User: The target is a helix-turn-helix protein from Hyphomicrobiales.

Target sequence: MSNDNMRNREKKHPHPHPIAIRPQDLADRLGVTRRYVYHLLRHPDTTRRLPAPFKIGRATFWRADEVQEWFDRQAERRLSAWMPS

Starting minibinder sequence: MNAEFLERYSLRQLKGQVAFLLRELEEDGEELDFEVSRKAIALLFAALFRKARGDPAERRRIAANRRRVMRALRRLRRRRRAAQ

Folding the sequences together gives this model.
Amino acid sequence: MSNDNMRNREKKHPHPHPIAIRPQDLADRLGVTRRYVYHLLRHPDTTRRLPAPFKIGRATFWRADEVQEWFDRQAERRLSAWMPS
Amino acid sequence: MNAEFLERYSLRQLKGQVAFLLRELEEDGEELDFEVSRKAIALLFAALFRKARGDPAERRRIAANRRRVMRALRRLRRRRRAAQ
């Protein structure tokens, strides 16, 4: 039996990690308002613009992996000024 | 943004989020709600200190970075008021 069971009763996670992110959830993750999320989606500077969302019915979503990749690009330049060794 | 949600992020991810918000405040501050983002930064630092529990050197680095960030936020708030 043995295994260090990596799987067993994994219920009760405090909060799920959805693969698709709704606009208010994205705003909360970024620390901005939903209005600012839409500003980023249409930002004139293409290097700051959010990736395109997708729709399920009338609901708007972003893929979590695309948001993460976009976010990493946004944070990259400032992170070095932040990480004193 | 809430404290429980942030516990899943790494130190690097949390630092990146602080850096992101400061950049947005510097470059598009008039489009941002300053208080929403300031409160998010406060929560991010609380999470950074929890993540570095047991690592005094890292906690000292985080504290120094927090002081620097708070000075920047004060400057940005003054700039917004002067631009009204």
């Amino acid at each position: 039996m043995s295994n260090d069971n990596m799987r067993n009763r994994e219920k009760k996670h405090p909060h799920p990690h959805p693969i698709a992110i709704r606009p208010q959830d994205l705003a909360d993750r970024l620390g901005v308002t939903r209005r600012y999320v839409y500003h980023l989606l249409r930002h004139p500077d293409t290097t700051r613009r959010l990736p395109a969302p997708f729709k399920i019915g009338r609901a708007t979503f972003w893929r979590a992996d695309e948001v993460q990749e976009w976010f990493d690009r946004q944070a990259e330049r400032r992170l070095s000024a932040w990480m004193p060794s | 943004m809430n404290a429980e949600f942030l516990e899943r992020y790494s130190l690097r991810q949390l630092k990146g989020q602080v850096a992101f918000l400061l950049r947005e405040l510097e470059e598009d501050g008039e489009e941002l709600d300053f208080e929403v983002s300031r409160k998010a930064i406060a929560l991010l630092f609380a999470a950074l200190f929890r993540k570095a529990r047991g690592d005094p050197a890292e906690r000292r680095r985080i504290a120094a970075n927090r002081r620097r960030v708070m000075r920047a936020l004060r400057r940005l708030r003054r700039r917004r008021r002067a631009a009204q």

Expert: The structures and effects on binding that follow are computed predictions, presumably reasonable but not measured.

User: In the first trial, would mutating the binder's Glu31 to Leu be expected to change how it binds the target?

Expert: Yes, it is predicted to bind far more weakly. Glu31, in the binder's second helix, rests against the target's Tyr36 and His39. Leucine keeps only Tyr36, the pose shifts, and the binder's Asp28 loses its contacts with both residues. This patch seems to suit a carboxylate better than a branched hydrocarbon. The starting design remains the running best.

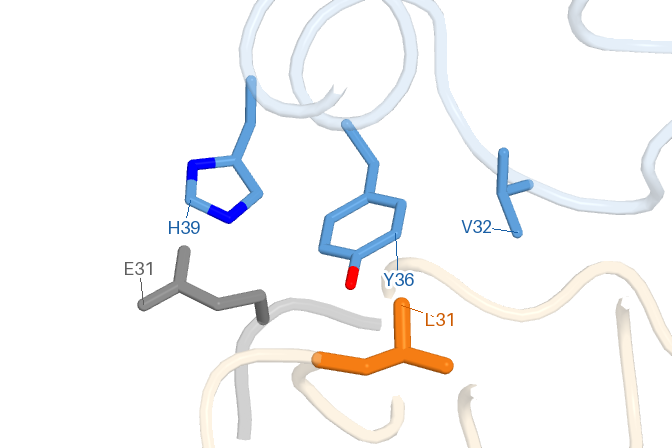
Glu31 to Leu, with the old side chain gray, the new one orange, and the target's Val32, Tyr36 and His39 blue. These views use one predicted model apiece and draw its polar contacts as dashes; a bond that most other predictions lack is treated as absent in the text.

User: Rate Phe20 to Trp: helps, hurts, or neutral?

Expert: It helps predicted binding. Phe20, midway along the second helix, lies against the target's Leu30, Trp70, Phe71 and Gln74. Tryptophan gives up Trp70 but adds the target's Val32, Leu40 and Arg78, so its larger ring system probably fills this mostly hydrophobic site better. The binder's Asp28 also gains a hydrogen bond to the target's Tyr36. This design becomes the running best.

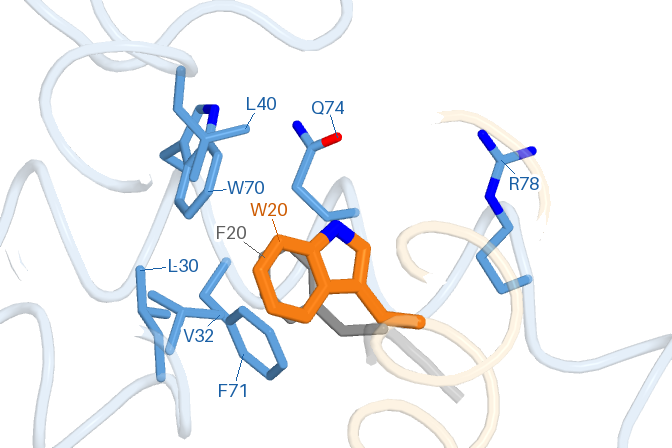
Phe20 to Trp among the target's Leu30, Val32, Leu40, Trp70, Phe71, Gln74 and Arg78.

User: True or false: combining Arg12 to Gln, Lys15 to Arg and Trp20 to Ile strengthens predicted binding.

Expert: False; predicted binding gets far weaker. The binder adopts a different pose. Position 12 loses a salt bridge to the target's Glu76 and contact with its Leu79, while position 15 leaves the target's Trp82. Ile20 touches that Trp82 instead of the hydrophobic site. Removing the large ring may unseat the helix, though no mutation is isolated here.

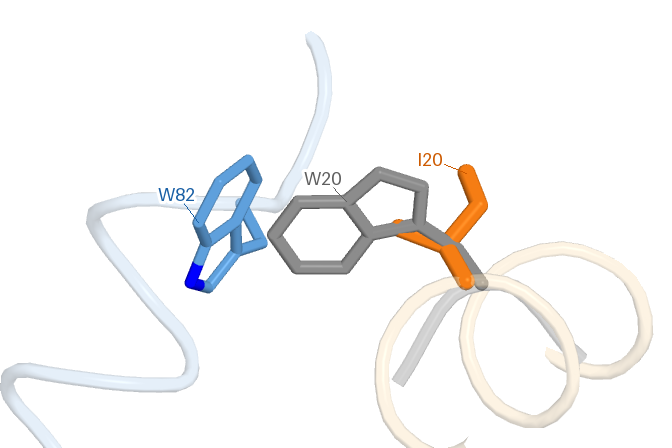
Trp20 to Ile beside the target's Trp82, with the old binder overlaid on the new pose.

User: Would Gln17 to His, Glu24 to Asp and Glu27 to Ser leave the binder binding any differently from the running best?

Expert: No, essentially no differently in the prediction. Gln17 hydrogen bonds to the backbone of the target's Arg29 and Leu30; histidine keeps the Leu30 bond and still touches the target's Phe71. Asp24 preserves the hydrogen bond to the target's Tyr36 and the salt bridge to its Arg48, while Ser27 replaces another Arg48 salt bridge with a hydrogen bond. Much of the polar chemistry survives, but these mutations are not kept.

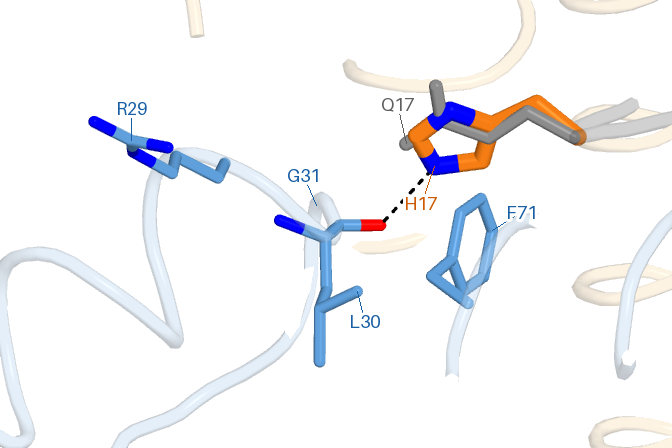
Gln17 to His near the target's Arg29, Leu30, Gly31 and Phe71.

User: Rate Phe5 to Met, Val18 to Pro and Glu27 to Arg together: helps, hurts, or neutral?

Expert: It hurts predicted binding badly. The original residues meet the target's Arg29, Trp82 and Arg48, respectively, but the variant cannot be placed reliably, so its contacts are unknown. Proline may disrupt the second helix, and Arg27 may repel the arginine that glutamate attracts.

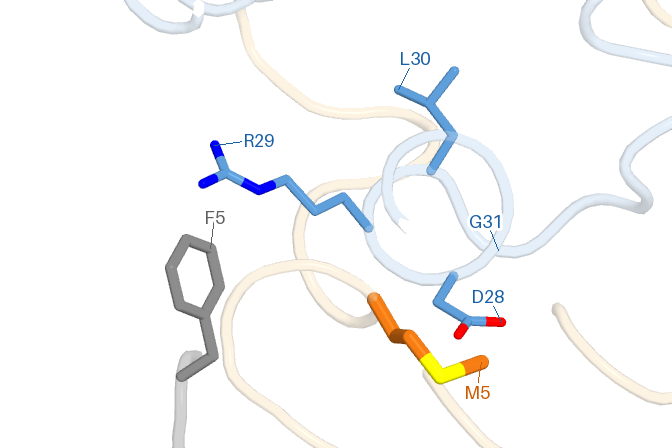
Phe5 to Met, overlaid on the earlier pose, near the target's Asp28, Arg29, Leu30 and Gly31.

User: True or false: Phe5 to Tyr strengthens binding to the target.

Expert: False; computed binding is essentially unchanged. Either ring, projecting from the first helix, lies against the target's Arg29. Tyrosine adds a hydrogen bond to it, which perhaps only replaces one with water. Phe5 stays.

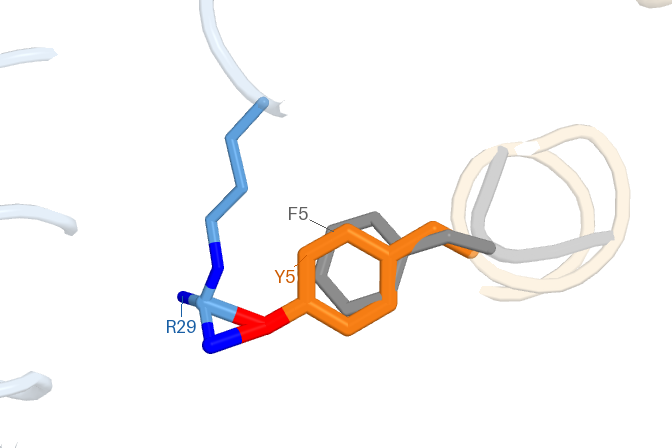
Phe5 to Tyr beside the target's Arg29.

User: Would Trp20 to Phe, Asp28 to Gly and Leu32 to Pro make any difference to binding?

Expert: Yes, the variant is expected to bind much more weakly. The binder's Asp28 hydrogen bonds to the target's Tyr36, His39 and His43 and pairs with its Arg48; glycine does none of this. Pro32, in a binder loop, loses contact with that Tyr36, Phe20 reaches less of the hydrophobic site, and the pose shifts. Phenylalanine is already the less favored ring, and the lost polar network probably adds to the cost.

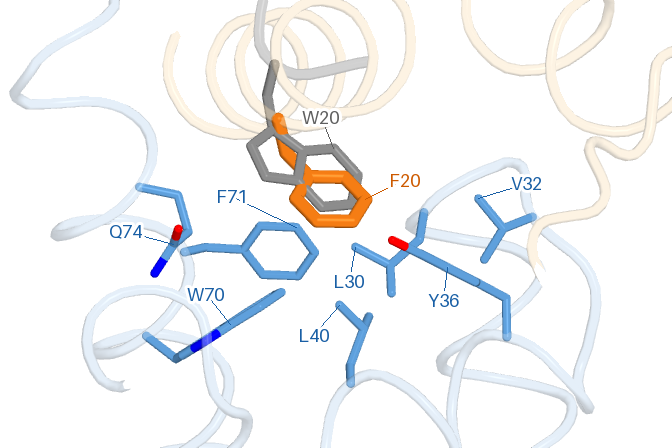
Trp20 to Phe among the target's Leu30, Val32, Leu40, Trp70 and Phe71.

User: Rate Glu31 to Arg, Val36 to Ala and Ile62 to Val: helps, hurts, or neutral?

Expert: It hurts, with a large predicted loss. Arg31 still touches the target's Tyr36 and His39, but reverses the charge. Ala36, in the third helix, no longer reaches the target's Val32 and Thr33, and Val62, in the fourth, loses a faint contact with its Trp82. Charge, lost packing or both could be responsible.

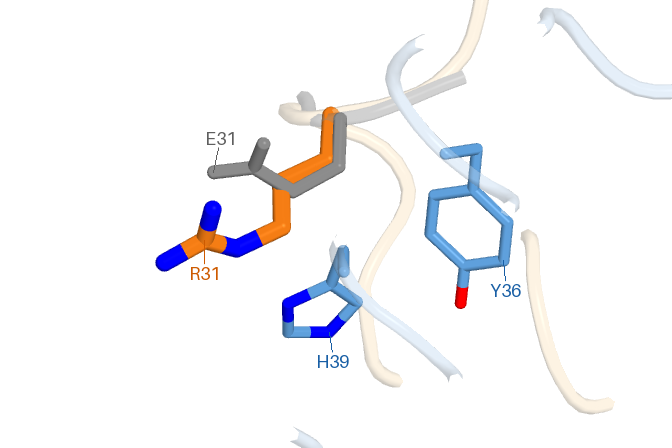
Glu31 to Arg beside the target's Tyr36 and His39.

User: True or false: Leu32 to Met strengthens binding.

Expert: False; modelled binding stays about the same. Both side chains lean on the target's Tyr36 from the loop after the second helix, so either hydrophobic shape appears adequate. The binder's Trp20 picks up contact with the target's Trp70, but the running best is unchanged.

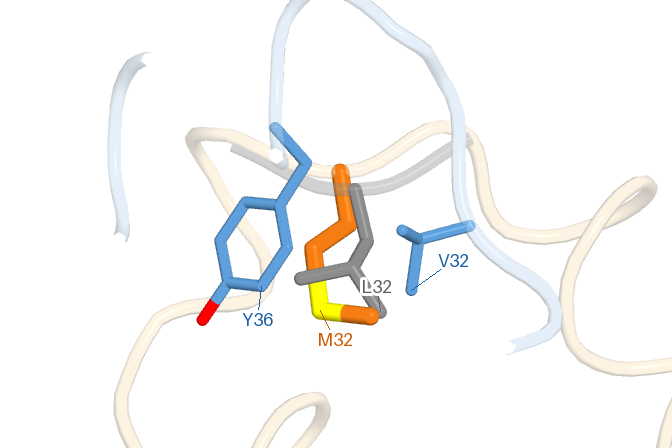
Leu32 to Met near the target's Val32 and Tyr36.

User: Would a variant with Lys15 to Asn, Arg23 to Met and Glu24 to Ile bind any differently?

Expert: Yes, far more weakly, by prediction. Met23 removes a positive charge near the target's Arg78, which might seem useful. However, Ile24 can neither hydrogen bond to the target's Tyr36 nor pair with its Arg48, Asn15 loses the target's Trp82, and the pose shifts. Those losses plausibly outweigh any relief from repulsion.

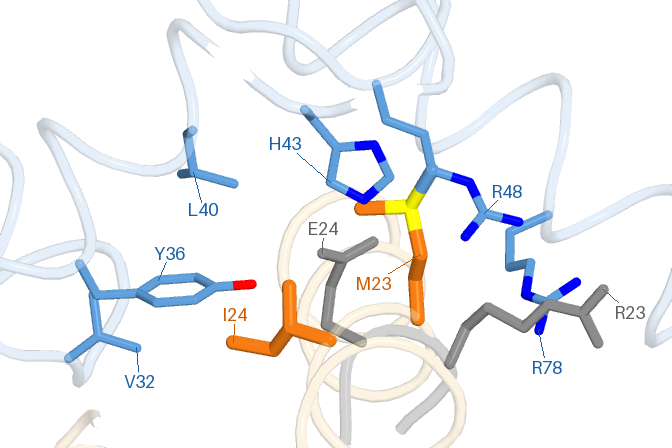
Glu24 to Ile and Arg23 to Met near the target's Tyr36, His43, Arg48 and Arg78.

User: Rate Lys15 to Ala, Gly16 to Phe and Trp20 to Phe: helps, hurts, or neutral?

Expert: It hurts computed binding greatly. Phe16 settles against the target's Ala75 and Leu79, which glycine only grazes, but Phe20 touches just the target's Trp70, and Ala15 hardly reaches its Trp82. The binder's Arg12 also loses its salt bridge. Added bulk at position 16 does not appear to compensate for the smaller side chains elsewhere.

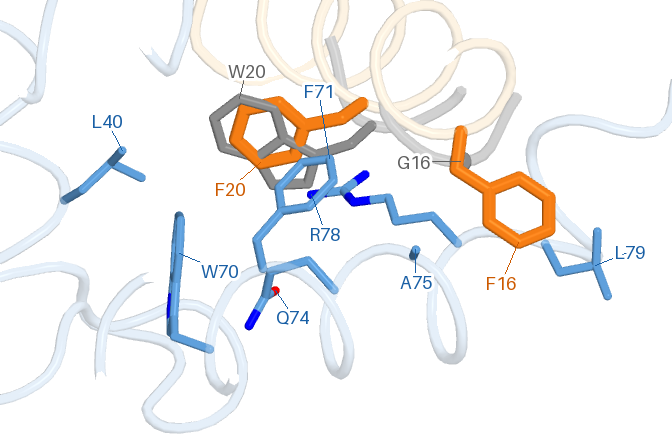
Trp20 to Phe and Gly16 to Phe near the target's Trp70, Phe71, Ala75 and Leu79.

User: True or false: Leu21 to Phe strengthens binding.

Expert: False; predicted binding is essentially unchanged. Leucine only brushes the target's Leu30, Gly31 and Val32, whereas phenylalanine sits against the latter two. The binder's fourth helix gains contacts with the target's tail, but binder residues Asp28 and Ser37 lose hydrogen bonds to the target's Tyr36 and Gly31 backbone, respectively. These changes may cancel, and the mutation is not adopted in this trial.

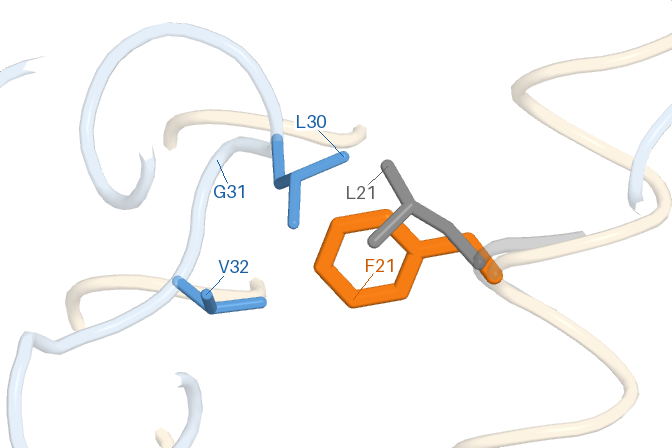
Leu21 to Phe beside the target's Leu30, Gly31 and Val32.

User: Would Gly16 to Met, Glu24 to Ser and Asp28 to Gln change binding relative to the running best?

Expert: Yes, it is predicted to be much weaker. Met16 reaches the target's Asp72, Ala75 and Leu79, but the binder's positions 24 and 28 both lose their salt bridges to the target's Arg48. Ser24 scarcely meets the target's Tyr36, and Gln28 hydrogen bonds only to its His39. Losing the acids is a likely cause, although this trial cannot separate that from the methionine.

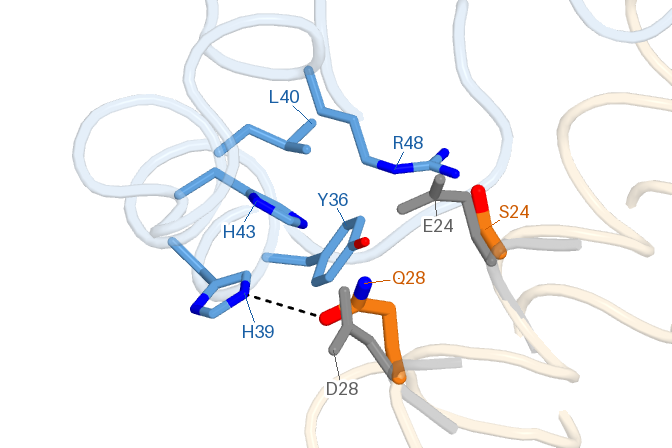
Asp28 to Gln and Glu24 to Ser near the target's Tyr36, His39, His43 and Arg48.

User: Rate Gln17 to Phe, Leu21 to Phe and Leu32 to Met: helps, hurts, or neutral?

Expert: It helps modelled binding. Phe17 gives up glutamine's hydrogen bonds to the target backbone and nestles against the target's Leu30 and Phe71. Phe21 covers the target's Gly31 and Val32, and Met32 stays on its Tyr36. The binder's Trp20 loses the target's Val32 and Leu40, while the fourth helix gains contacts with the target's Trp82 and Met83.

The mutations at 21 and 32 are each neutral alone, suggesting that the gain comes from Phe17 or from the combination, perhaps through a broader aromatic face. All three enter the running best.

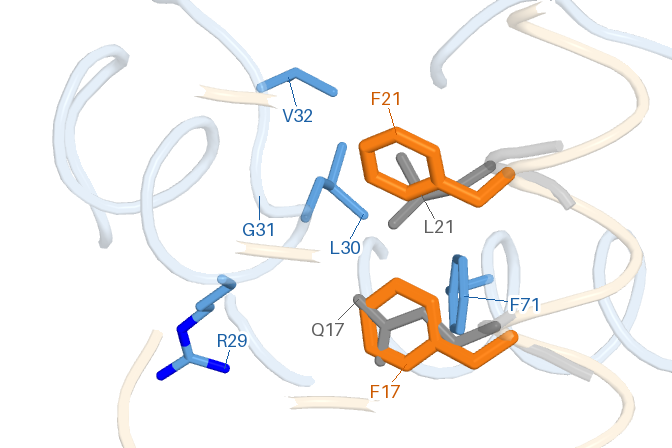
Gln17 to Phe and Leu21 to Phe near the target's Leu30, Gly31, Val32 and Phe71.

User: True or false: combining Phe21 to Ile, Glu24 to Lys and Val36 to Met strengthens binding.

Expert: False; expected binding gets far weaker. No dependable pose emerges to show new contacts. In the running best, Glu24 pairs with the target's Arg48, which lysine would probably repel. The other mutations may also disturb the fit against the target's loop from Gly31 to Thr33.

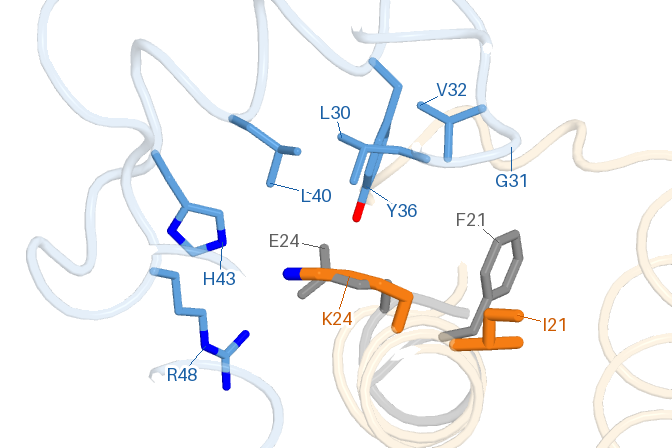
Glu24 to Lys and Phe21 to Ile with the target's Gly31, Val32, Tyr36 and Arg48.

User: Would Arg12 to His, Trp20 to His and Asp28 to His leave binding any different?

Expert: Yes, far weaker in the prediction. The binder's placement becomes uncertain, so only the old contacts offer clues. Histidine is smaller and more polar than tryptophan, and probably suits the target's Leu30 and Phe71 poorly. Being mostly uncharged, it is also unlikely to replace the salt bridges to the target's Glu76 and Arg48.

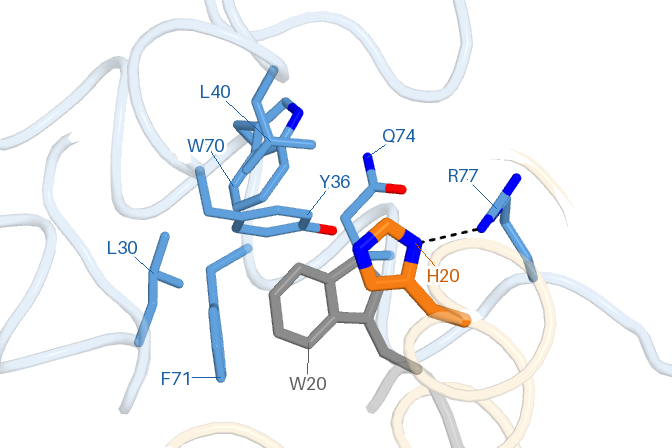
Trp20 to His with the target's Leu30, Leu40, Trp70, Phe71 and Gln74.

User: Rate Arg12 to Asn: helps, hurts, or neutral?

Expert: Neutral for predicted binding. Asparagine loses the salt bridge to the target's Glu76 but still touches its Leu79, which the binder's Lys15 now reaches too. That salt bridge therefore seems dispensable. The running best keeps Arg12.

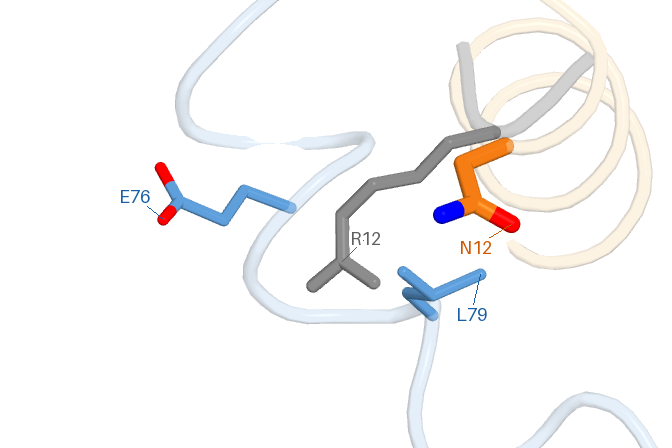
Arg12 to Asn beside the target's Glu76 and Leu79.

User: Which design is best overall, and what does this target want from a binder?

Expert: The best carries Gln17 to Phe, Phe20 to Trp, Leu21 to Phe and Leu32 to Met. It is predicted to bind far better than the start, with a confidently modelled interface.

Final sequence: MNAEFLERYSLRQLKGFVAWFLRELEEDGEEMDFEVSRKAIALLFAALFRKARGDPAERRRIAANRRRVMRALRRLRRRRRAAQ

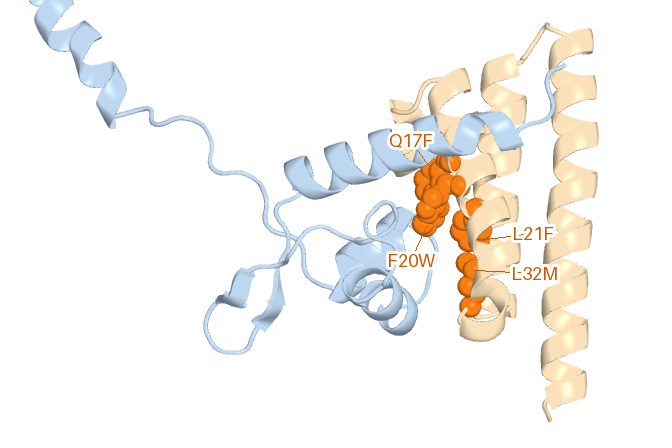
The whole final complex, with the target pale blue, the binder pale orange, and side chains that differ from the start as orange spheres.

The predictions favor an aromatic face on the binder's second helix, with Trp20 flanked by Phe17 and Phe21 against the target's Leu30, Gly31, Val32 and Phe71. Only Trp20 shows a benefit on its own. They also favor acids at binder positions 24, 28 and 31, facing the target's Arg35, Tyr36, His39, His43 and Arg48, with either Glu or Asp apparently serving at 24.

Around this core, the binder's Val36 covers the target's Val32 and Thr33, while binder residues Val18, Phe45, Leu48 and Ile62 give the target's Trp82 a hydrophobic seat. The binder tolerates Tyr at 5, Asn at 12, and Leu or Met at 32.

The predictions disfavor a smaller side chain at 20 and leucine at 31. Less certainly, because the evidence comes from combined mutations, they argue against removing the negative charge at 24 or 28, making 24, 27 or 31 positive, adding bulk at 16, replacing Val36, or putting proline at 18 or 32.